Designing a minibinder against a Microbacteriaceae phosphohydrolase

The target is a phosphohydrolase from Microbacteriaceae.

Target sequence: MAQVALAKGIAFVAHRSKHDRSGAPYIDHPGRIAERFDPVTQTVEAAAAWLHDVLEDTPVTAQELFEAGVLPDVIDVVQLLTRTPDISPDEYYAAIRQDPVARRVKLADIDDNTARWRLRRLDYDTQLRLVEKYRYARQALGPD

Starting binder sequence: SVLPGETLDQLRARFARRVEDDTGHLLDVGVSAGITPPIARKILDKVFAHELRELIAELRRQQ

All structures and effects on binding described here come from computer prediction, and none has been measured in a laboratory.

Binder residue G34 sits in a loop and only grazes the target's A5. What does G34F do? The change is predicted to destabilize the complex, so the starting design remains the running best. The mutant cannot be placed reliably on the target. The loop may need glycine's backbone freedom, or there may be no room for an aromatic ring.

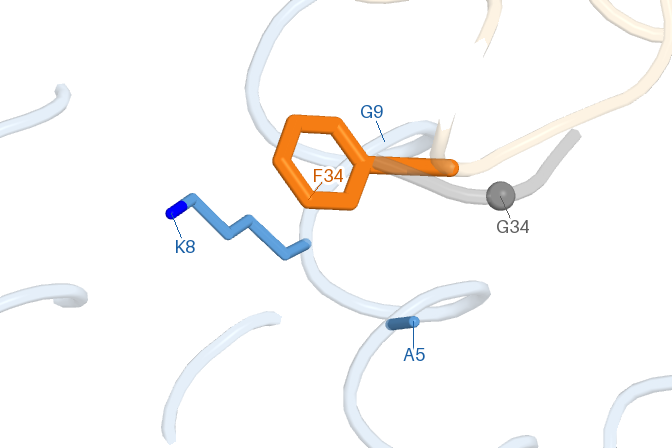
G34F is shown with the old side chain in gray, the new one in orange, and target residues A5, K8 and G9 in blue. Only one of the repeated predictions is pictured each time, with dashes for its possible hydrogen bonds; some don't hold up in repeat predictions, and the text doesn't count them.

In the binder's first helix, L26 rests against target R16. How does the polar replacement L26Q fare? Predicted stability is about the same, and leucine stays. Q26 also lies against R16, and binder D22 gains a salt bridge to that arginine. Glutamine is probably long enough to supply similar packing.

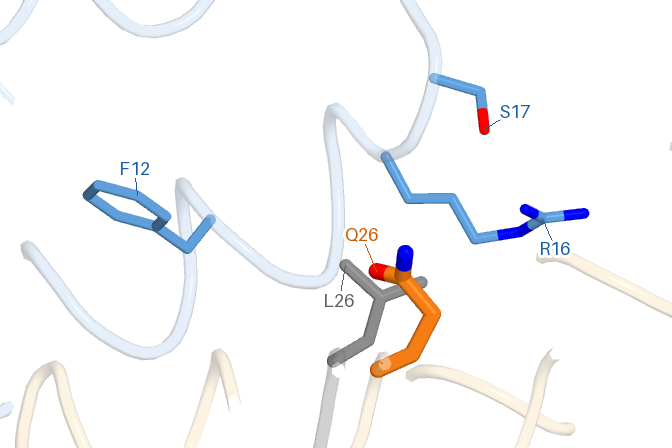
L26Q is shown with target residues F12, R16 and S17.

What happens with V47W, which replaces a valine in the binder's second helix that contacts target A14, R16 and P59? This mutant is predicted to destabilize the complex greatly and is set aside. No dependable binding arrangement emerges, which suggests that tryptophan is too bulky for the space valine occupies.

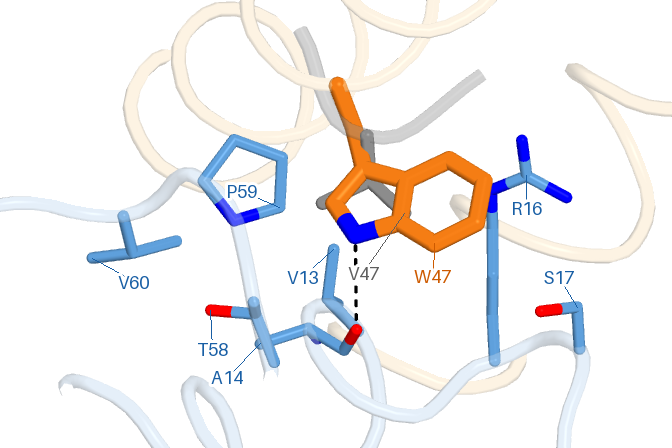
V47W is shown among target residues V13, A14, R16, S17, T58, P59 and V60.

Farther along that helix, binder H50 lies against target P59. What is the effect of H50L? It is predicted to leave stability essentially unchanged, so histidine is retained. L50 still meets P59, while binder I39 gains contact with target E67 and binder K42 adds packing and a salt bridge with target E64. An aliphatic side chain can apparently cover the proline about as well as a ring.

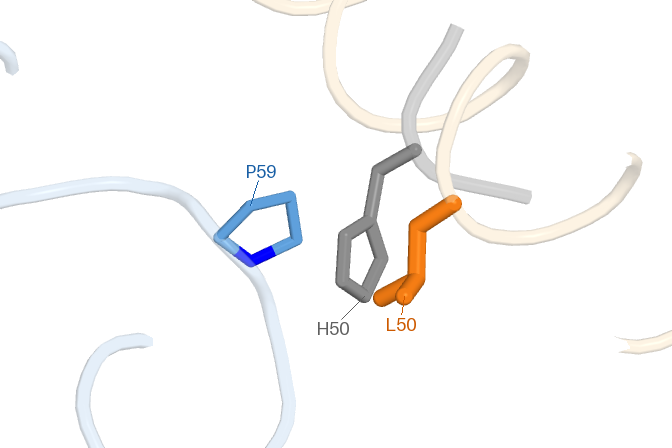
H50L appears beside target P59.

The binder's loop residue I35 nestles against target L6 and I10. How does the complex respond to I35H? Strong destabilization is predicted, and the change is dropped. The mutant has no well-defined position on the target. Those two target side chains are nonpolar, so they likely suit isoleucine much better than a flat, polar imidazole.

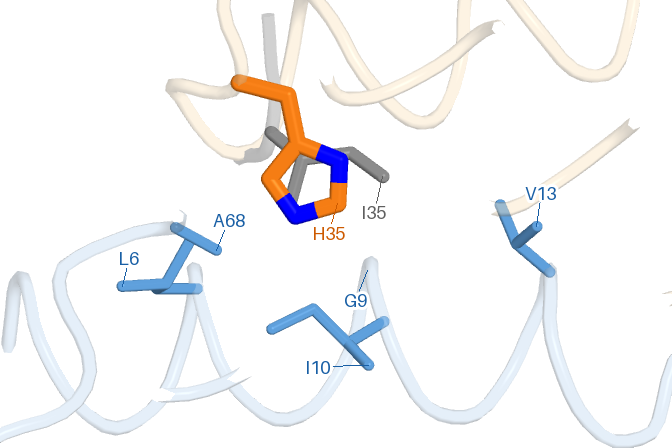
I35H is shown with target residues L6, G9, I10, V13 and A68.

L44, in the binder's second helix, presses against target V13. What comes of shortening it with L44V? The change is predicted to stabilize the complex greatly, and this mutant becomes the running best. V44 only brushes V13. Elsewhere, binder D22 forms a salt bridge with target R16, binder V29 reaches target V13, and binder I35 reaches target A68. Packing is lost between binder I43 and target V13, and between binder V47 and target P59. The smaller side chain may let the whole binder settle more comfortably. The new salt bridge is unlikely to be the full explanation, since it also appears with L26Q.

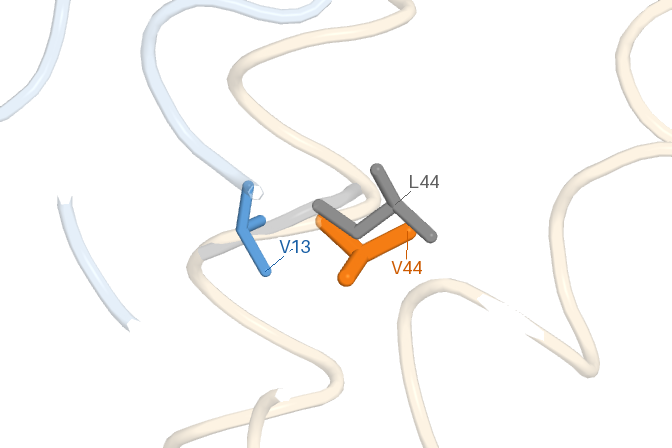
L44V appears beside target V13.

With V44 in place, binder I39 in the second helix contacts target E67 and A68. What does I39P bring? It is predicted to destabilize the complex severely and is not kept. P39 touches the same two residues, but the binder shifts. Its D22 now meets target V13 and its L26 meets target G9 and I10, while its V29 leaves target F12 and V13 and its I35 leaves I10. Proline restricts the backbone and lacks an amide hydrogen, so it may distort this part of the helix and the adjoining loop.

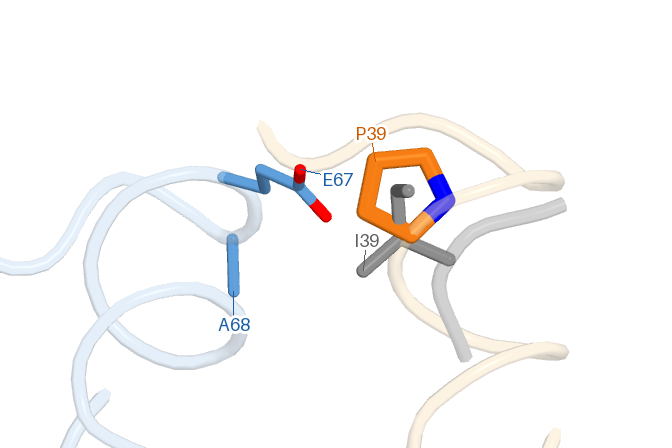
I39P is shown with target residues E67 and A68.

Binder R18, in the first helix, lies near target R16 in the starting design and has no consistent target contact in the running best. Does R18I make a difference? The change is predicted to stabilize the complex, and it joins L44V in the running best. I18 makes only glancing contact with R16, so the benefit probably comes from removing a positive charge near another positive charge.

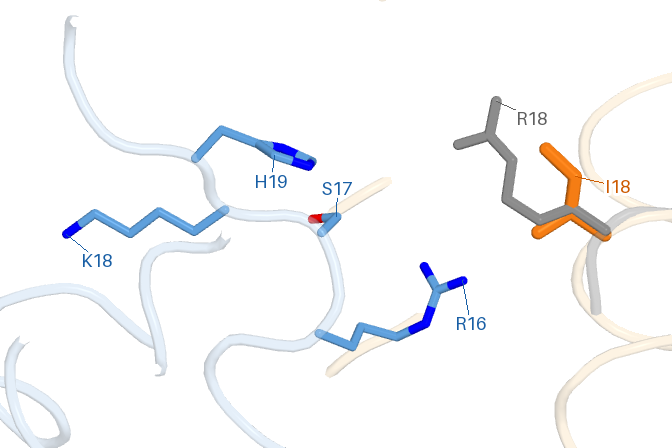
R18I is shown with target residues R16, S17, K18 and H19.

Also in the first helix, binder A33 lightly touches target A5, L6 and G9. What follows from A33I? A large destabilization is predicted, so alanine stays. I33 packs against A5 and G9, but binder V29 loses target G9 and V13, and binder I35 loses target A68. The larger, branched side chain may act as a wedge that lifts its neighbors away.

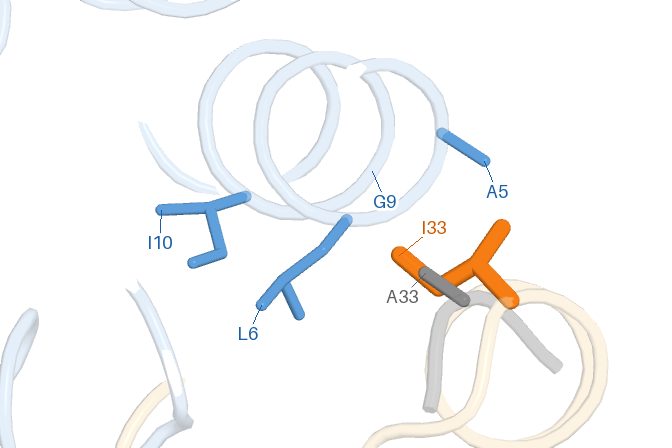
A33I is shown with target residues A5, L6, G9 and I10.

K42, in the binder's second helix, lies against target E64 and forms a salt bridge with target E67. How does K42S compare? The mutant is predicted to be about as stable as the running best, which keeps its lysine. S42 merely skims E64, and the salt bridge is gone. That ion pair seems to add little, perhaps because water competes for both charges.

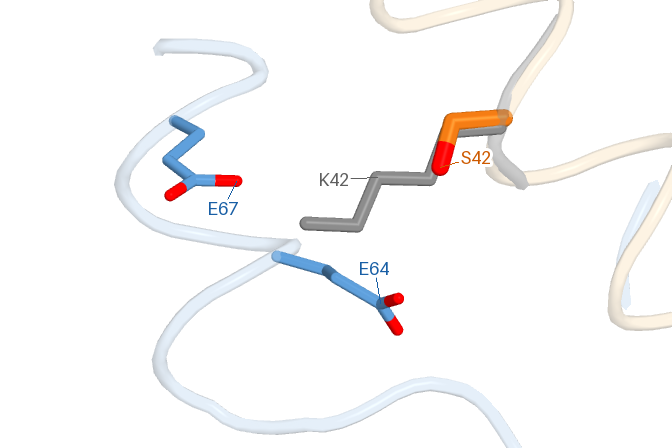
K42S appears with target residues E64 and E67.

Binder F48, in the second helix, rests against target R16. What is the result of F48W? This change is predicted to destabilize the complex and is discarded. W48 still contacts R16, but the binder moves. Its L26 trades target V13 and R16 for G9 and I10, its D22 meets V13, and its V29 loses G9. Accommodating the larger ring plausibly pushes the first helix into a less favorable position.

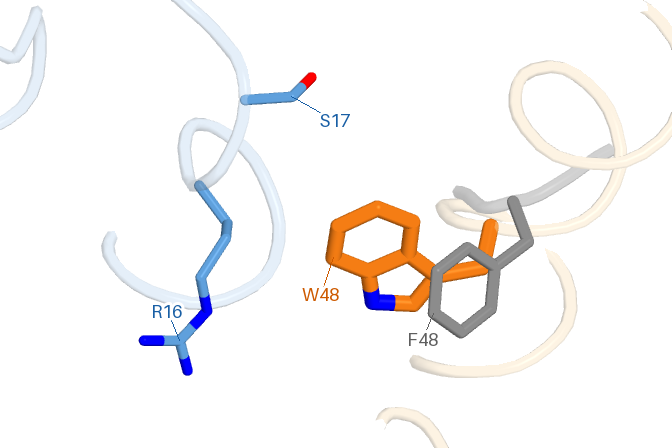
F48W is shown with target residues R16 and S17.

In the running best, I43 of the binder's second helix makes only faint contact with target V13, V60, E64 and A68. What about I43L? Little change in stability is predicted, and isoleucine remains. L43 sits more firmly against V60 and E64, while binder V29 loses target V13. The gain and loss may offset each other, leaving these equally sized nonpolar residues comparable.

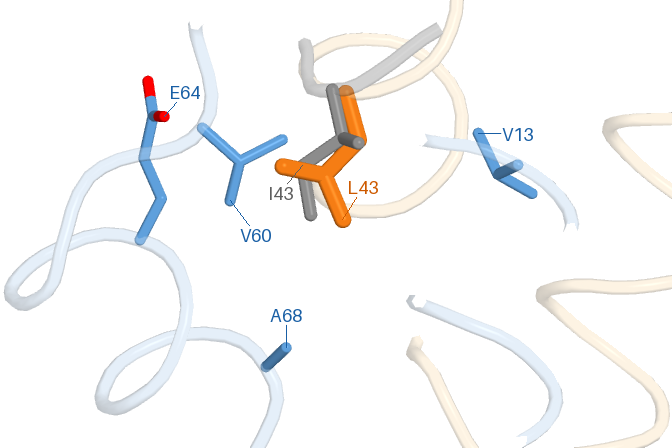
I43L is shown among target residues V13, V60, E64 and A68.

Binder I18 just reaches target R16. What happens when I18E puts a negative charge there? It is predicted neither to stabilize nor to destabilize the complex appreciably, so I18 is carried forward. E18 does form a salt bridge with R16, but the cost of stripping water from the charges may cancel the attraction. The similar showing of isoleucine and glutamate supports the idea that losing the binder's arginine is what matters.

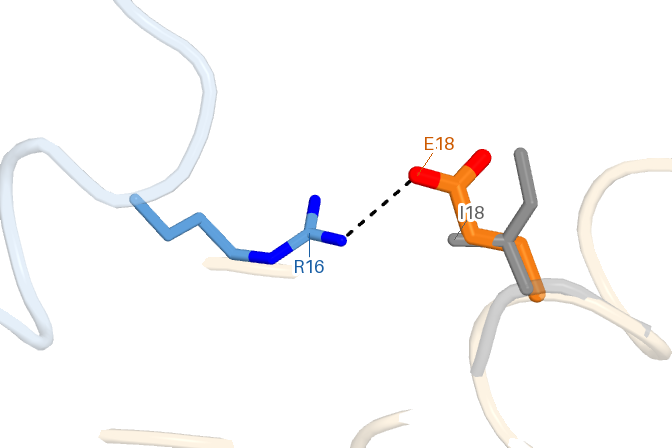
I18E appears beside target R16.

Binder H50 still rests on target P59. How does H50S turn out? The mutant is predicted to destabilize the complex and is not adopted. S50 has no lasting contact with the target. In the first helix, binder L26 moves from target V13 and R16 to G9 and I10, binder V29 loses G9, and binder A33 meets target A2. Since leucine is tolerated here, the position probably needs a side chain large enough to reach the proline.

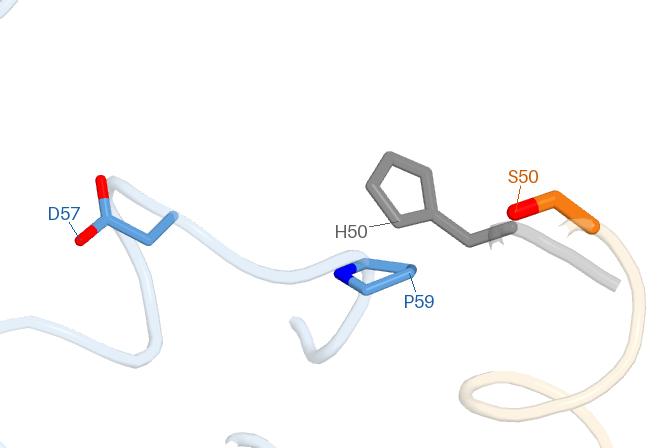
H50S is shown with target residues D57 and P59.

F48Y adds a hydroxyl to the binder ring that lies against target R16. What is its effect? Destabilization is predicted, and phenylalanine is kept. Y48 maintains the packing and adds a hydrogen bond to R16. However, binder L26 leaves R16 for target G9 and I10, binder V29 loses target G9 and V13, and binder A33 meets target A2. As with tryptophan, a larger and more polar ring seems to disturb the first helix's contacts, here by more than a hydrogen bond repays.

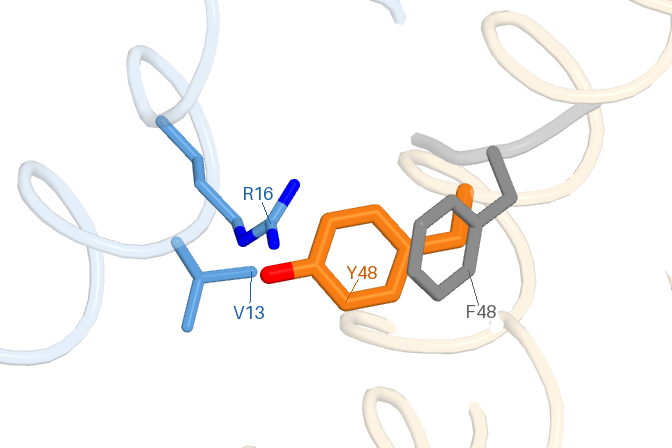
F48Y is shown with target residues V13 and R16.

What does I43N do, given binder I43's light contact with target V13, V60, E64 and A68? It is predicted to destabilize the complex sharply, so the running best stands. No reliable placement is found for the mutant. Because leucine is accepted, the likely problem is a polar amide in largely nonpolar surroundings, perhaps compounded by asparagine's low tendency to form helices.

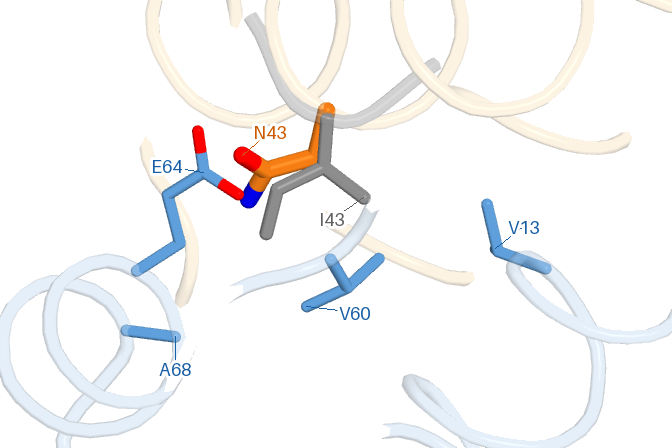
The I43N mutant is laid onto the running best's pose, with target residues V13, V60, E64 and A68.

V29, in the binder's first helix, fits against target G9, F12 and V13. How does V29I fare? Predicted stability stays about level, and valine is retained. I29 contacts G9 and V13 but no longer F12. There appears to be room for an extra carbon, though no advantage in it.

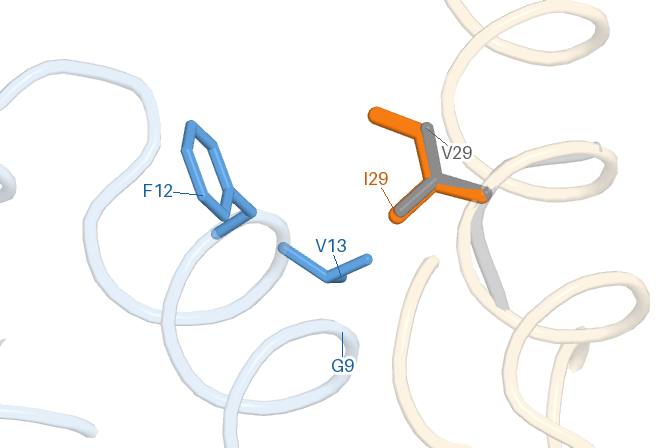
V29I is shown with target residues G9, F12 and V13.

The best design overall carries R18I and L44V. Together they are predicted to stabilize the complex greatly relative to the start, and the interface is modelled with confidence.

Final binder sequence: SVLPGETLDQLRARFARIVEDDTGHLLDVGVSAGITPPIARKIVDKVFAHELRELIAELRRQQ

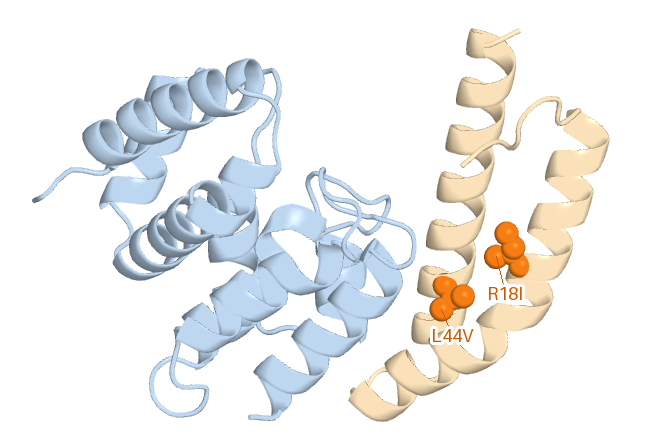
The whole final complex is shown with the target in pale blue, the binder in pale orange, and the side chains that differ from the start as orange spheres.

Against this target, the predictions favor a closely fitted nonpolar face. Binder H25, L26 and V29 together cover target G9, F12 and V13, while binder I35 meets target L6, I10 and A68, and binder I39 meets target E67 and A68. Target R16 is surrounded by packing from binder L26, V47 and F48 and by salt bridges from binder D22 and E51. Binder K46 pairs with target E64 and hydrogen bonds to the backbone of target P59, on which binder H50 rests. The roles of binder D22, H25, K46 and E51 are inferred from modelled contacts alone.

Along the binder, the predictions favor valine over leucine at 44, isoleucine or glutamate over arginine at 18, and phenylalanine over the larger rings at 48. They also favor small residues at 33 and 34, isoleucine at 35, a compact valine at 47, isoleucine or leucine at 43, and histidine or leucine at 50. Glutamine at 26, isoleucine at 29 and serine at 42 are tolerated without clear gain. They disfavor added bulk at 33, 34, 47 and 48, polar replacements at 35 and 43, proline at 39, a short side chain at 50, and positive charge at 18 near the target's R16.